# Changing a minibinder for a HicB family antitoxin

Our target is the HicB family antitoxin of a toxin-antitoxin system from Chloroflexota.

Target sequence: MMNDRKDLEYYLALPYTIEIRREDDETWFARVVELPGCMTEGDTAEEAAAMIRDAMAAWLEVALDEGRSVPEPRPLDEYSGRFVVRVPRSLHRDLVESAEREGVSLNQYVIVALARAAGGPPRSSPVRMIAER

Starting minibinder, 92 residues: SEKLRQKIKLAERLGRVAEKLAKMLPESLRKILIEEFNELLEKFFGGEDMRKVDFKKIKERVDKAGGEENKELAYQVWAFLKRLLNNMIKIQ

Co-folded model of the target and the binder:
């Protein structure tokens, strides 16, 4: 019956995706993307982020007690870290010149730019892109 | 008192979550969510020992209301109600 290797603490440590957004009534909504119905609200983004762990614990506890399968976030080993994009020639030139100006490789310059777009301080663009879907 | 303020804040916050969940539910599950939510609130503000609540019966009622076609939605309902109960126990 019981899988001791995958208990509540195991799942709580996984890198689940947390979506946080401001609602029209100025409250903040949070949900765990991979766990349907695992959501909360708070008066601030910080409060919603703090409360989502409580919602996760309850969701997971119930699932484990019932022996239901628990969705796991996508493991990092499914991502090679390598992909190809086609960019306009003028953008390619601008990136090369910017990297040279900063004394770094093109690859390093692009990595920093992508990290800011995907994982930098909370900004409307990453969260807005997720919420628009 | 501070404890009463905490209870009211919990009810308001999770009440808003319940409202969002209710909008996603078919009528049978929406009705059960509202009924069970209100029953838990009555016990909680009435001073009952929330650790004695028979959650298995709540689960059974929710599963029955959802039927086979709404099993995932039923799961979301009683998982939410379990979260509510756990928080009530912590504050109590």
């Amino acid at each position: 019956m019981m899988n001791d290797r995958k208990d509540l603490e195991y799942y709580l440590a996984l890198p689940y995706t947390i979506e946080i957004r401001r609602e029209d009534d100025e409250t903040w909504f949070a949900r765990v993307v991979e766990l349907p119905g695992c959501m909360t609200e708070g008066d601030t983004a910080e409060e919603a982020a703090a409360m989502i762990r409580d919602a996760m614990a309850a969701w997971l506890e119930v699932a484990l007690d019932e022996g239901r399968s628990v969705p796991e976030p996508r493991p990092l080993d499914e991502y090679s870290g390598r992909f190809v994009v086609r960019v306009p020639r003028s953008l390619h030139r601008d990136l090369v010149e910017s990297a040279e100006r900063e004394g770094v490789s093109l690859n390093q310059y692009v990595i920093v730019a992508l990290a800011r777009a995907a994982g930098g301080p909370p900004r409307s663009s990453p969260v807005r892109m997720i919420a628009e879907r | 008192s501070e404890k009463l303020r905490q209870k009211i804040k919990l009810a308001e916050r999770l009440g808003r979550v319940a409202e969002k969940l209710a909008k996603m539910l078919p009528e049978s599950l929406r009705k059960i969510l509202i009924e069970e939510f209100n029953e838990l609130l009555e016990k909680f503000f009435g001073g009952e020992d929330m650790r004695k609540v028979d959650f298995k019966k709540i689960k059974e009622r929710v599963d029955k209301a959802g039927g086979e076609e709404n099993k995932e939605l039923a799961y979301q309902v009683w998982a939410f109600l379990k979260r509510l109960l756990n928080n009530m126990i912590k504050i109590q």

All the structures and effects we discuss are computed predictions, and real binding may differ.

## p.Trp78Lys

We begin in binder helix 4, where Trp78 lies against the target's Val62 and Glu66. When p.Trp78Lys is introduced, predicted binding is greatly improved. This variant becomes the parent sequence, the best so far, on which we make the next change.

Lys78 forms a salt bridge with Glu66, and a positive charge probably suits that acidic neighbour better than a bulky ring. Nearby, binder Ala79 shifts from target Val62 to Trp59, and binder Lys82 reaches target Ala58. The gain comes even though the binder's Asp63 now sits near the like charge of Glu66.

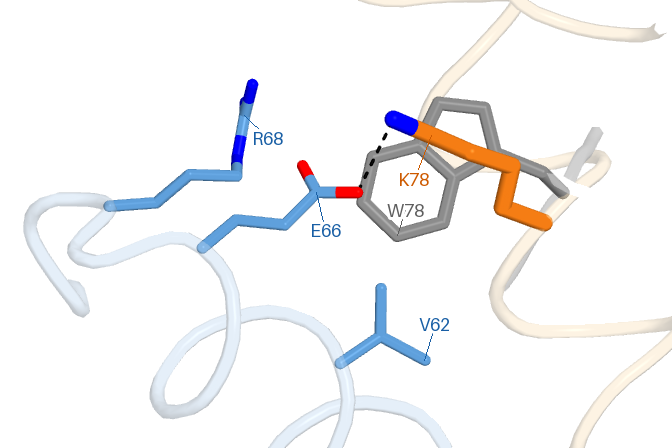
Here is p.Trp78Lys, with the old side chain gray, the new one orange, and target Val62, Glu66 and Arg68 blue. Dashes in these pictures mark polar contacts in a single prediction; the text goes by what most predictions agree on, which may be fewer bonds.

## p.Lys71Tyr

On the same helix, Lys71 only grazes the target's Arg68. After p.Lys71Tyr, the predicted affinity is about the same, so we keep lysine. The tyrosine rests against Arg68 and hydrogen-bonds to it. Notice that an added contact need not bring a gain.

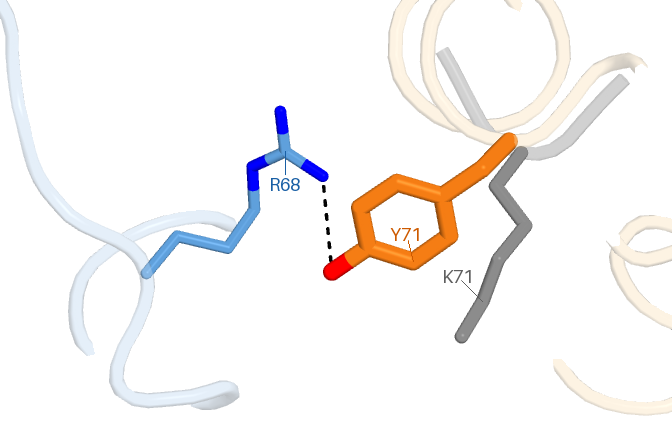
We see p.Lys71Tyr beside target Arg68.

## p.Tyr75Phe

Tyr75, also in binder helix 4, nestles among target Trp59, Val62, Ala63 and Arg68, and hydrogen-bonds to the backbone of Trp59 and Ala63. Provided p.Tyr75Phe is present, the binder's hold is expected to tighten, and we carry the change forward.

Phenylalanine keeps the same neighbours without the hydrogen bonds. Burying a hydroxyl means stripping water from it, and in this largely nonpolar spot those bonds may not repay the cost.

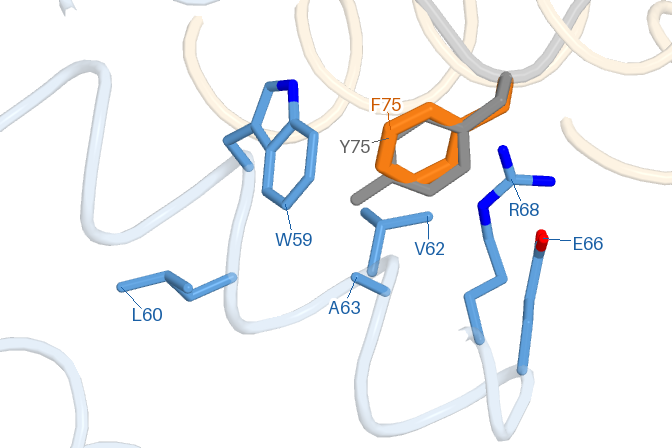
Target Trp59, Leu60, Val62, Ala63, Glu66 and Arg68 appear around p.Tyr75Phe.

## p.Lys9Arg

Now we cross to binder helix 1, where Lys9 just brushes target Glu47. With p.Lys9Arg, the modelled hold is essentially unchanged, and the parent sequence stands. Arg9 finds no lasting partner on the target, and a new contact between binder Lys20 and target Met39 brings no evident benefit.

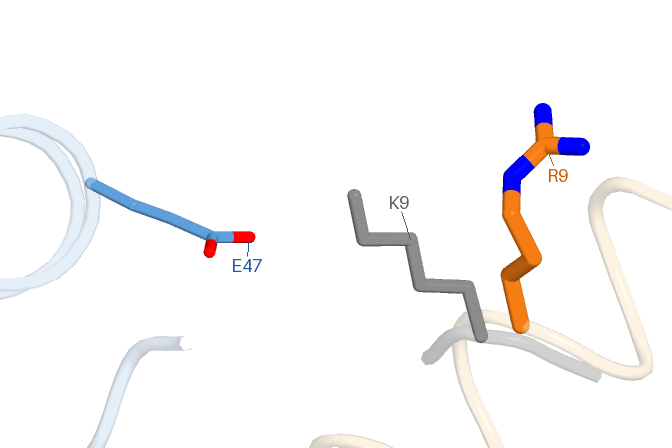
This view shows p.Lys9Arg with target Glu47.

## p.Arg13Lys

One turn along, Arg13 makes a salt bridge with target Glu47 and leans on Met51. When p.Arg13Lys enters the parent sequence, predicted binding is left much as it was, so arginine stays. Lysine bridges to target Asp43 and Glu47 while lying against Glu47 and Met51, apparently doing much the same job.

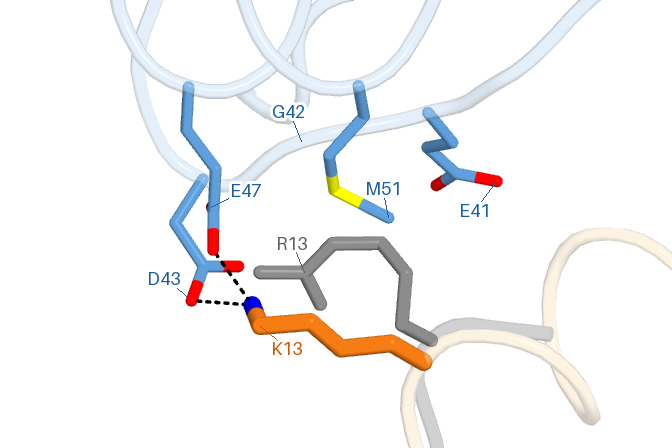
Here p.Arg13Lys appears with target Glu41, Gly42, Asp43, Glu47 and Met51.

## p.Arg13Tyr and p.Asn87His

This variant changes both Arg13, with its contacts to target Glu47 and Met51, and Asn87 in binder helix 4, which hydrogen-bonds to target Asp54. After p.Arg13Tyr and p.Asn87His, the computed affinity is lower, and we keep neither.

Tyr13 hydrogen-bonds to target Thr40 and the Glu41 backbone, and touches Glu41 and Met51. His87 sits against Asp54 and retains the hydrogen bond. However, position 13 loses its salt bridge, and so does binder Lys90, previously paired with Asp54. Those losses may matter, but this variant cannot tell us which change is responsible.

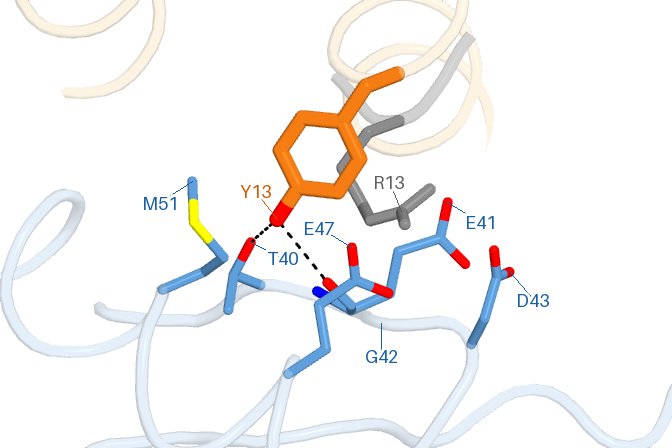
We see p.Arg13Tyr among target Thr40, Glu41, Gly42, Asp43, Glu47 and Met51.

## p.Lys90Arg

Near the end of binder helix 4, Lys90 pairs with target Asp54. With p.Lys90Arg in place, we expect the grip to stay about the same, and we retain lysine. Arginine makes the same salt bridge, which suggests that either positive side chain serves.

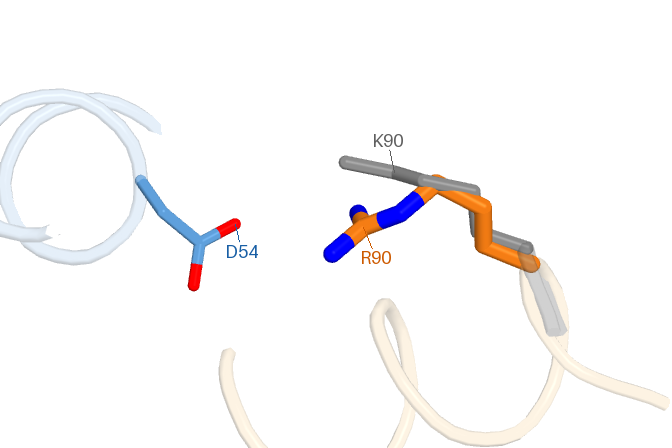
Target Asp54 is drawn beside p.Lys90Arg.

## p.Lys20Arg and p.Arg83Asp

In binder helix 1, Lys20 forms salt bridges with target Glu23 and Glu41 and lies along Phe29 and Glu41. In helix 4, Arg83 hydrogen-bonds to target Thr40 and the Met39 backbone, pairs with Asp54, and touches Ala55 and Ala58. With p.Lys20Arg and p.Arg83Asp, the predicted hold tightens, and both join the parent sequence.

Arg20 keeps the salt bridges and now rests on Phe29 and Met39. Asp83 keeps only the alanine contacts, and binder Asn87 loses its hydrogen bond to Asp54. So why the gain? Perhaps arginine's flat end fits well at position 20, or a long charged side chain is costly to accommodate at 83. The contacts do not settle it, and we cannot credit either change alone.

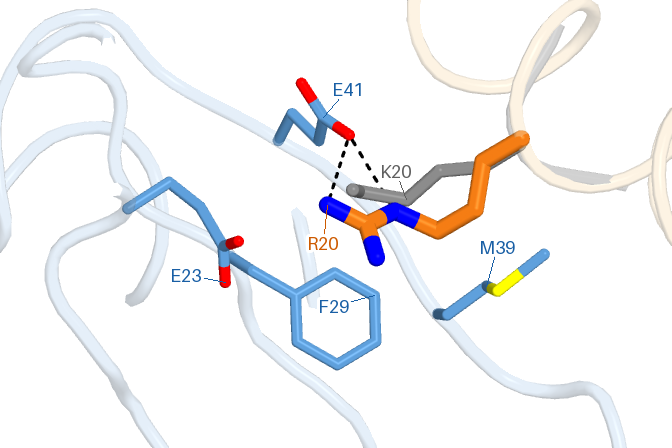
This view shows p.Lys20Arg with target Glu23, Phe29, Met39 and Glu41.

## p.Lys9Arg, revisited

In this parent sequence, binder Lys9 makes a salt bridge with target Glu47. When we introduce p.Lys9Arg here, modelled binding is essentially unchanged, and lysine stays. Arginine again has no stable target contact, so that bridge probably contributes little.

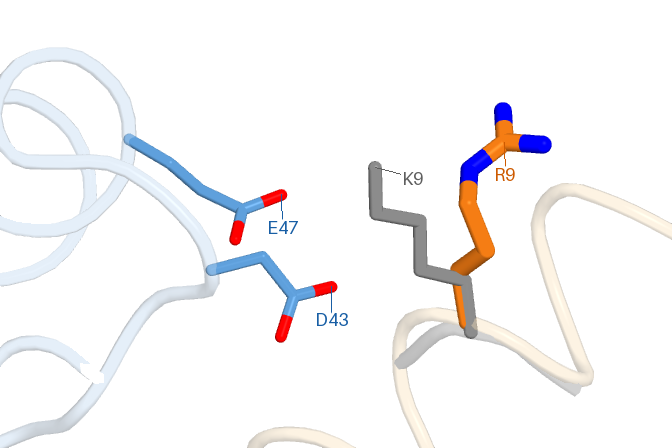
Here p.Lys9Arg appears with target Asp43 and Glu47.

## p.Arg13His

We return to binder Arg13, still paired with target Glu47 and touching Met51. After p.Arg13His, the expected affinity is about the same, and we leave the change behind.

Histidine contacts target Gly42, Asp43 and Met51 and hydrogen-bonds to Asp43. Meanwhile, binder Arg16 loses its salt bridge to Asp43, and binder Asp83 gains a hydrogen bond to the backbone of target Ala55. These exchanges may simply cancel.

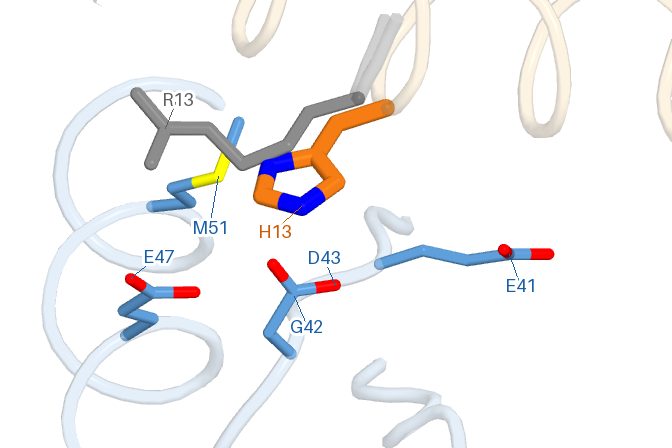
Target Glu41, Gly42, Asp43, Glu47 and Met51 accompany p.Arg13His.

## p.Leu14Met and p.Glu42Lys

Binder Leu14, in helix 1, touches target Met51, whereas binder Glu42, in helix 2, has no regular partner on the target. Provided p.Leu14Met and p.Glu42Lys are present together, the hold is predicted to remain similar, and neither is kept. Neither new side chain stays in contact with the target, which hints that the leucine contact is dispensable.

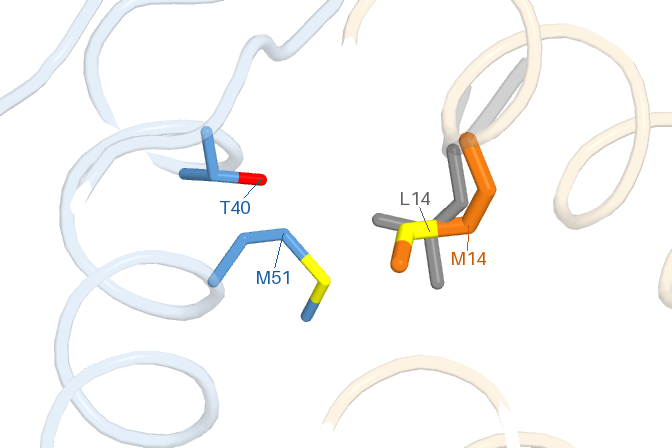
We see p.Leu14Met with target Thr40 and Met51.

## p.Gln76Ser and p.Lys82Met

Back in binder helix 4, Gln76 meets the target loop at Pro36 and Gly37. Binder Lys82 stretches across target Ala58, Glu61 and Val62, making a salt bridge with Glu61. With p.Gln76Ser and p.Lys82Met, the computed hold hardly moves, so the parent sequence stands.

The short serine only skims the loop. Methionine keeps lysine's neighbours without the salt bridge, so the hydrocarbon part of residue 82 may matter more than its charge.

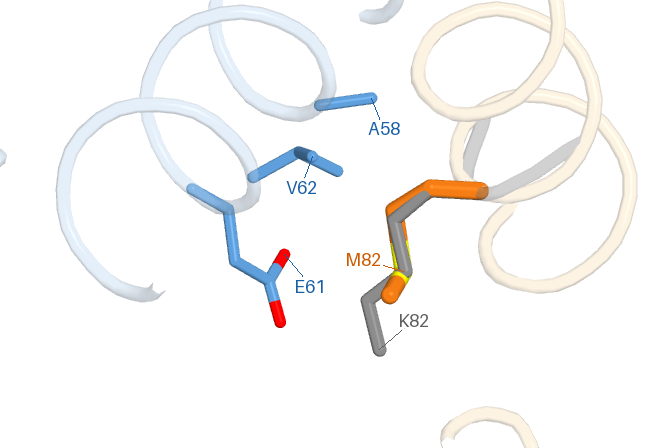
This view shows p.Lys82Met with target Ala58, Glu61 and Val62.

## p.Lys82His

Now take binder Lys82 alone, on that same target patch around Glu61. When p.Lys82His is introduced, predicted binding is left essentially unchanged, and we keep lysine. Histidine still covers Ala58, Glu61 and Val62, with a hydrogen bond to Glu61 replacing the salt bridge. Again, the charge looks optional.

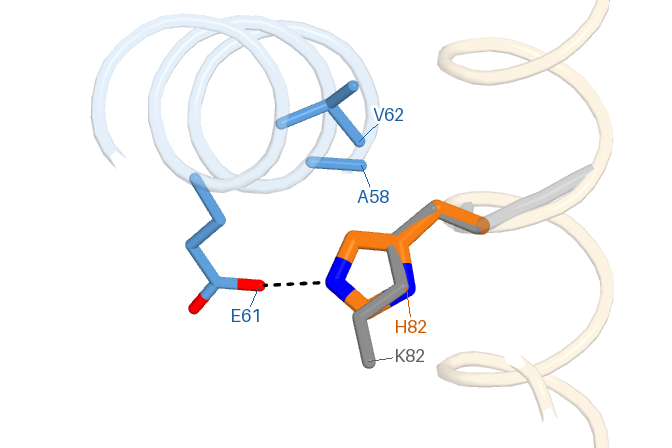
Target Ala58, Glu61 and Val62 are drawn around p.Lys82His.

## p.Lys9His

What about histidine in place of binder Lys9, the helix 1 partner of target Glu47? After p.Lys9His, the modelled affinity is about the same, and the change is not kept. His9 touches Glu47 and hydrogen-bonds to it, while binder Arg13 reaches target Gly42 and Asp43, forming a salt bridge with the latter. This acidic patch seems to accept several arrangements equally.

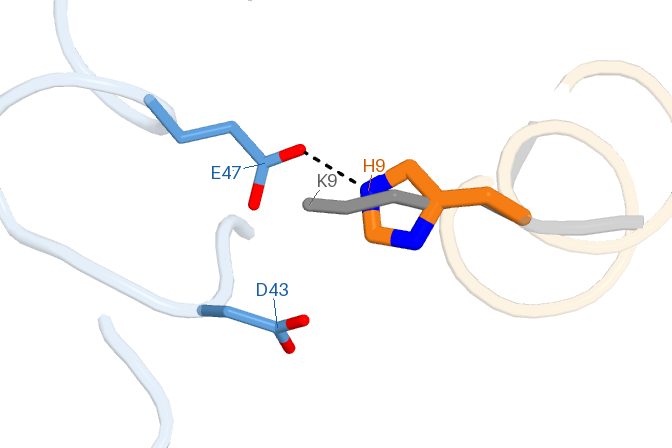
We see p.Lys9His beside target Asp43 and Glu47.

## p.Arg13Tyr

Here tyrosine alone replaces binder Arg13, which contacts target Glu47 and Met51. With p.Arg13Tyr present, the grip is expected to hold about steady, and arginine stays.

Tyr13 lies against target Gly42, Asp43, Glu47 and Met51 and hydrogen-bonds to both acids. Binder Asp83 also gains a hydrogen bond to the backbone of target Ala55. We might therefore suspect p.Asn87His in the earlier pair, but the parent sequence and the tyrosine's contacts both differ now, so that remains an inference.

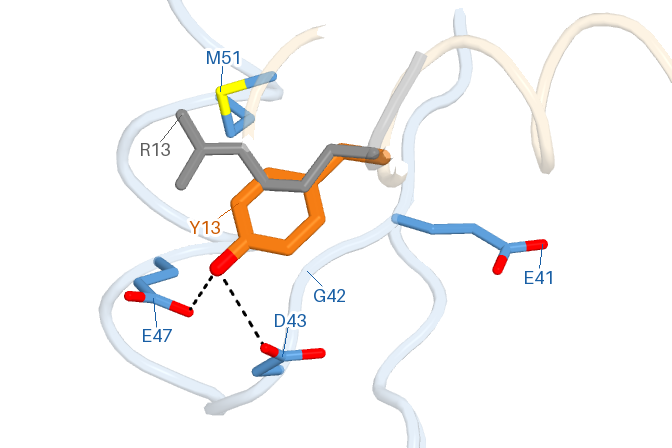
Here p.Arg13Tyr appears with target Glu41, Gly42, Asp43, Glu47 and Met51.

## p.Gln6Glu

Early in binder helix 1, Gln6 makes no sustained contact with the target. With p.Gln6Glu, the predicted hold is practically unchanged, and we keep glutamine. Glutamate finds no partner either, so its charge is probably too distant to matter.

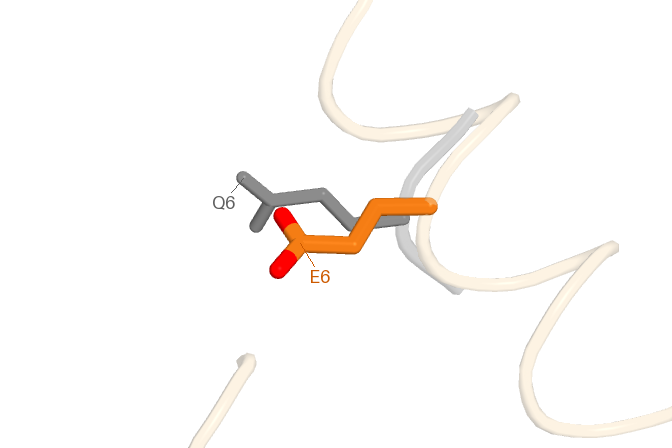
This view shows p.Gln6Glu, with no target residue near enough to draw.

## p.Gln76Ser

Now we isolate the change at binder Gln76, which rests on target Pro36 and Gly37. When p.Gln76Ser is introduced, computed binding is left about the same, and glutamine stays. Serine scarcely reaches either residue, suggesting that close contact with this loop adds little.

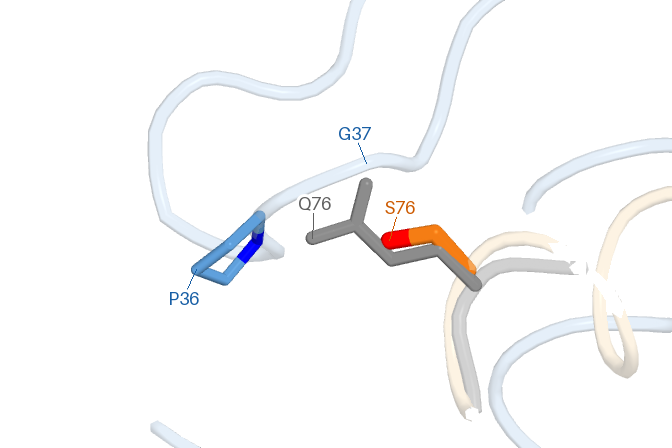
Target Pro36 and Gly37 are drawn beside p.Gln76Ser.

## What this target wants from a binder

Our best design carries p.Lys20Arg, p.Tyr75Phe, p.Trp78Lys and p.Arg83Asp. It is predicted to bind far better than the start, and its interface is modelled with confidence.

Final sequence: SEKLRQKIKLAERLGRVAERLAKMLPESLRKILIEEFNELLEKFFGGEDMRKVDFKKIKERVDKAGGEENKELAFQVKAFLKDLLNNMIKIQ

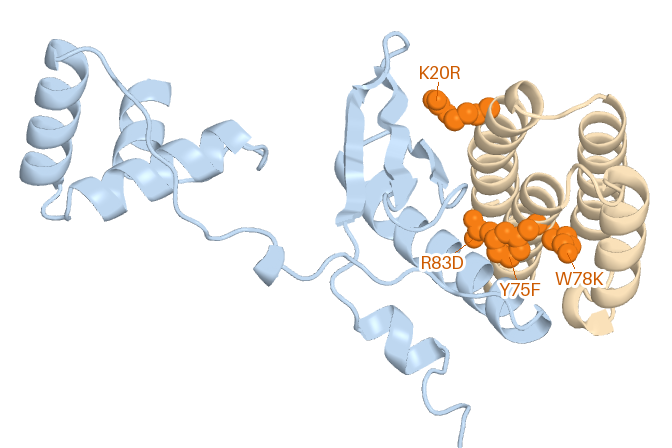
The whole final complex shows the target in pale blue, the binder in pale orange, and the side chains that differ from the start as orange spheres.

The predictions favor a binder whose helices 1 and 4 cover the target's nonpolar patches and bring positive charge to its acids. The clearest preferences are lysine over tryptophan at binder position 78, facing target Glu66, and phenylalanine over tyrosine at 75, against target Trp59, Val62 and Ala63. They also favor, as a pair, binder Arg20 beside target Glu23 and Glu41 and binder Asp83 against target Ala55 and Ala58.

Binder Val17 and Leu21 cover target Met39, binder Ala79 meets target Trp59, and binder Arg16 and Glu72 supply salt bridges, although no variant tests these positions. There is more freedom at binder positions 9, 13, 76 and 82, and either lysine or arginine serves at 90.

As for what to avoid, the predictions argue against tryptophan at 78, a hydroxyl on the ring at 75, and the combination of Tyr13 with His87. They also give us little reason to collect hydrogen bonds for their own sake: how well a side chain suits its surroundings appears to matter more.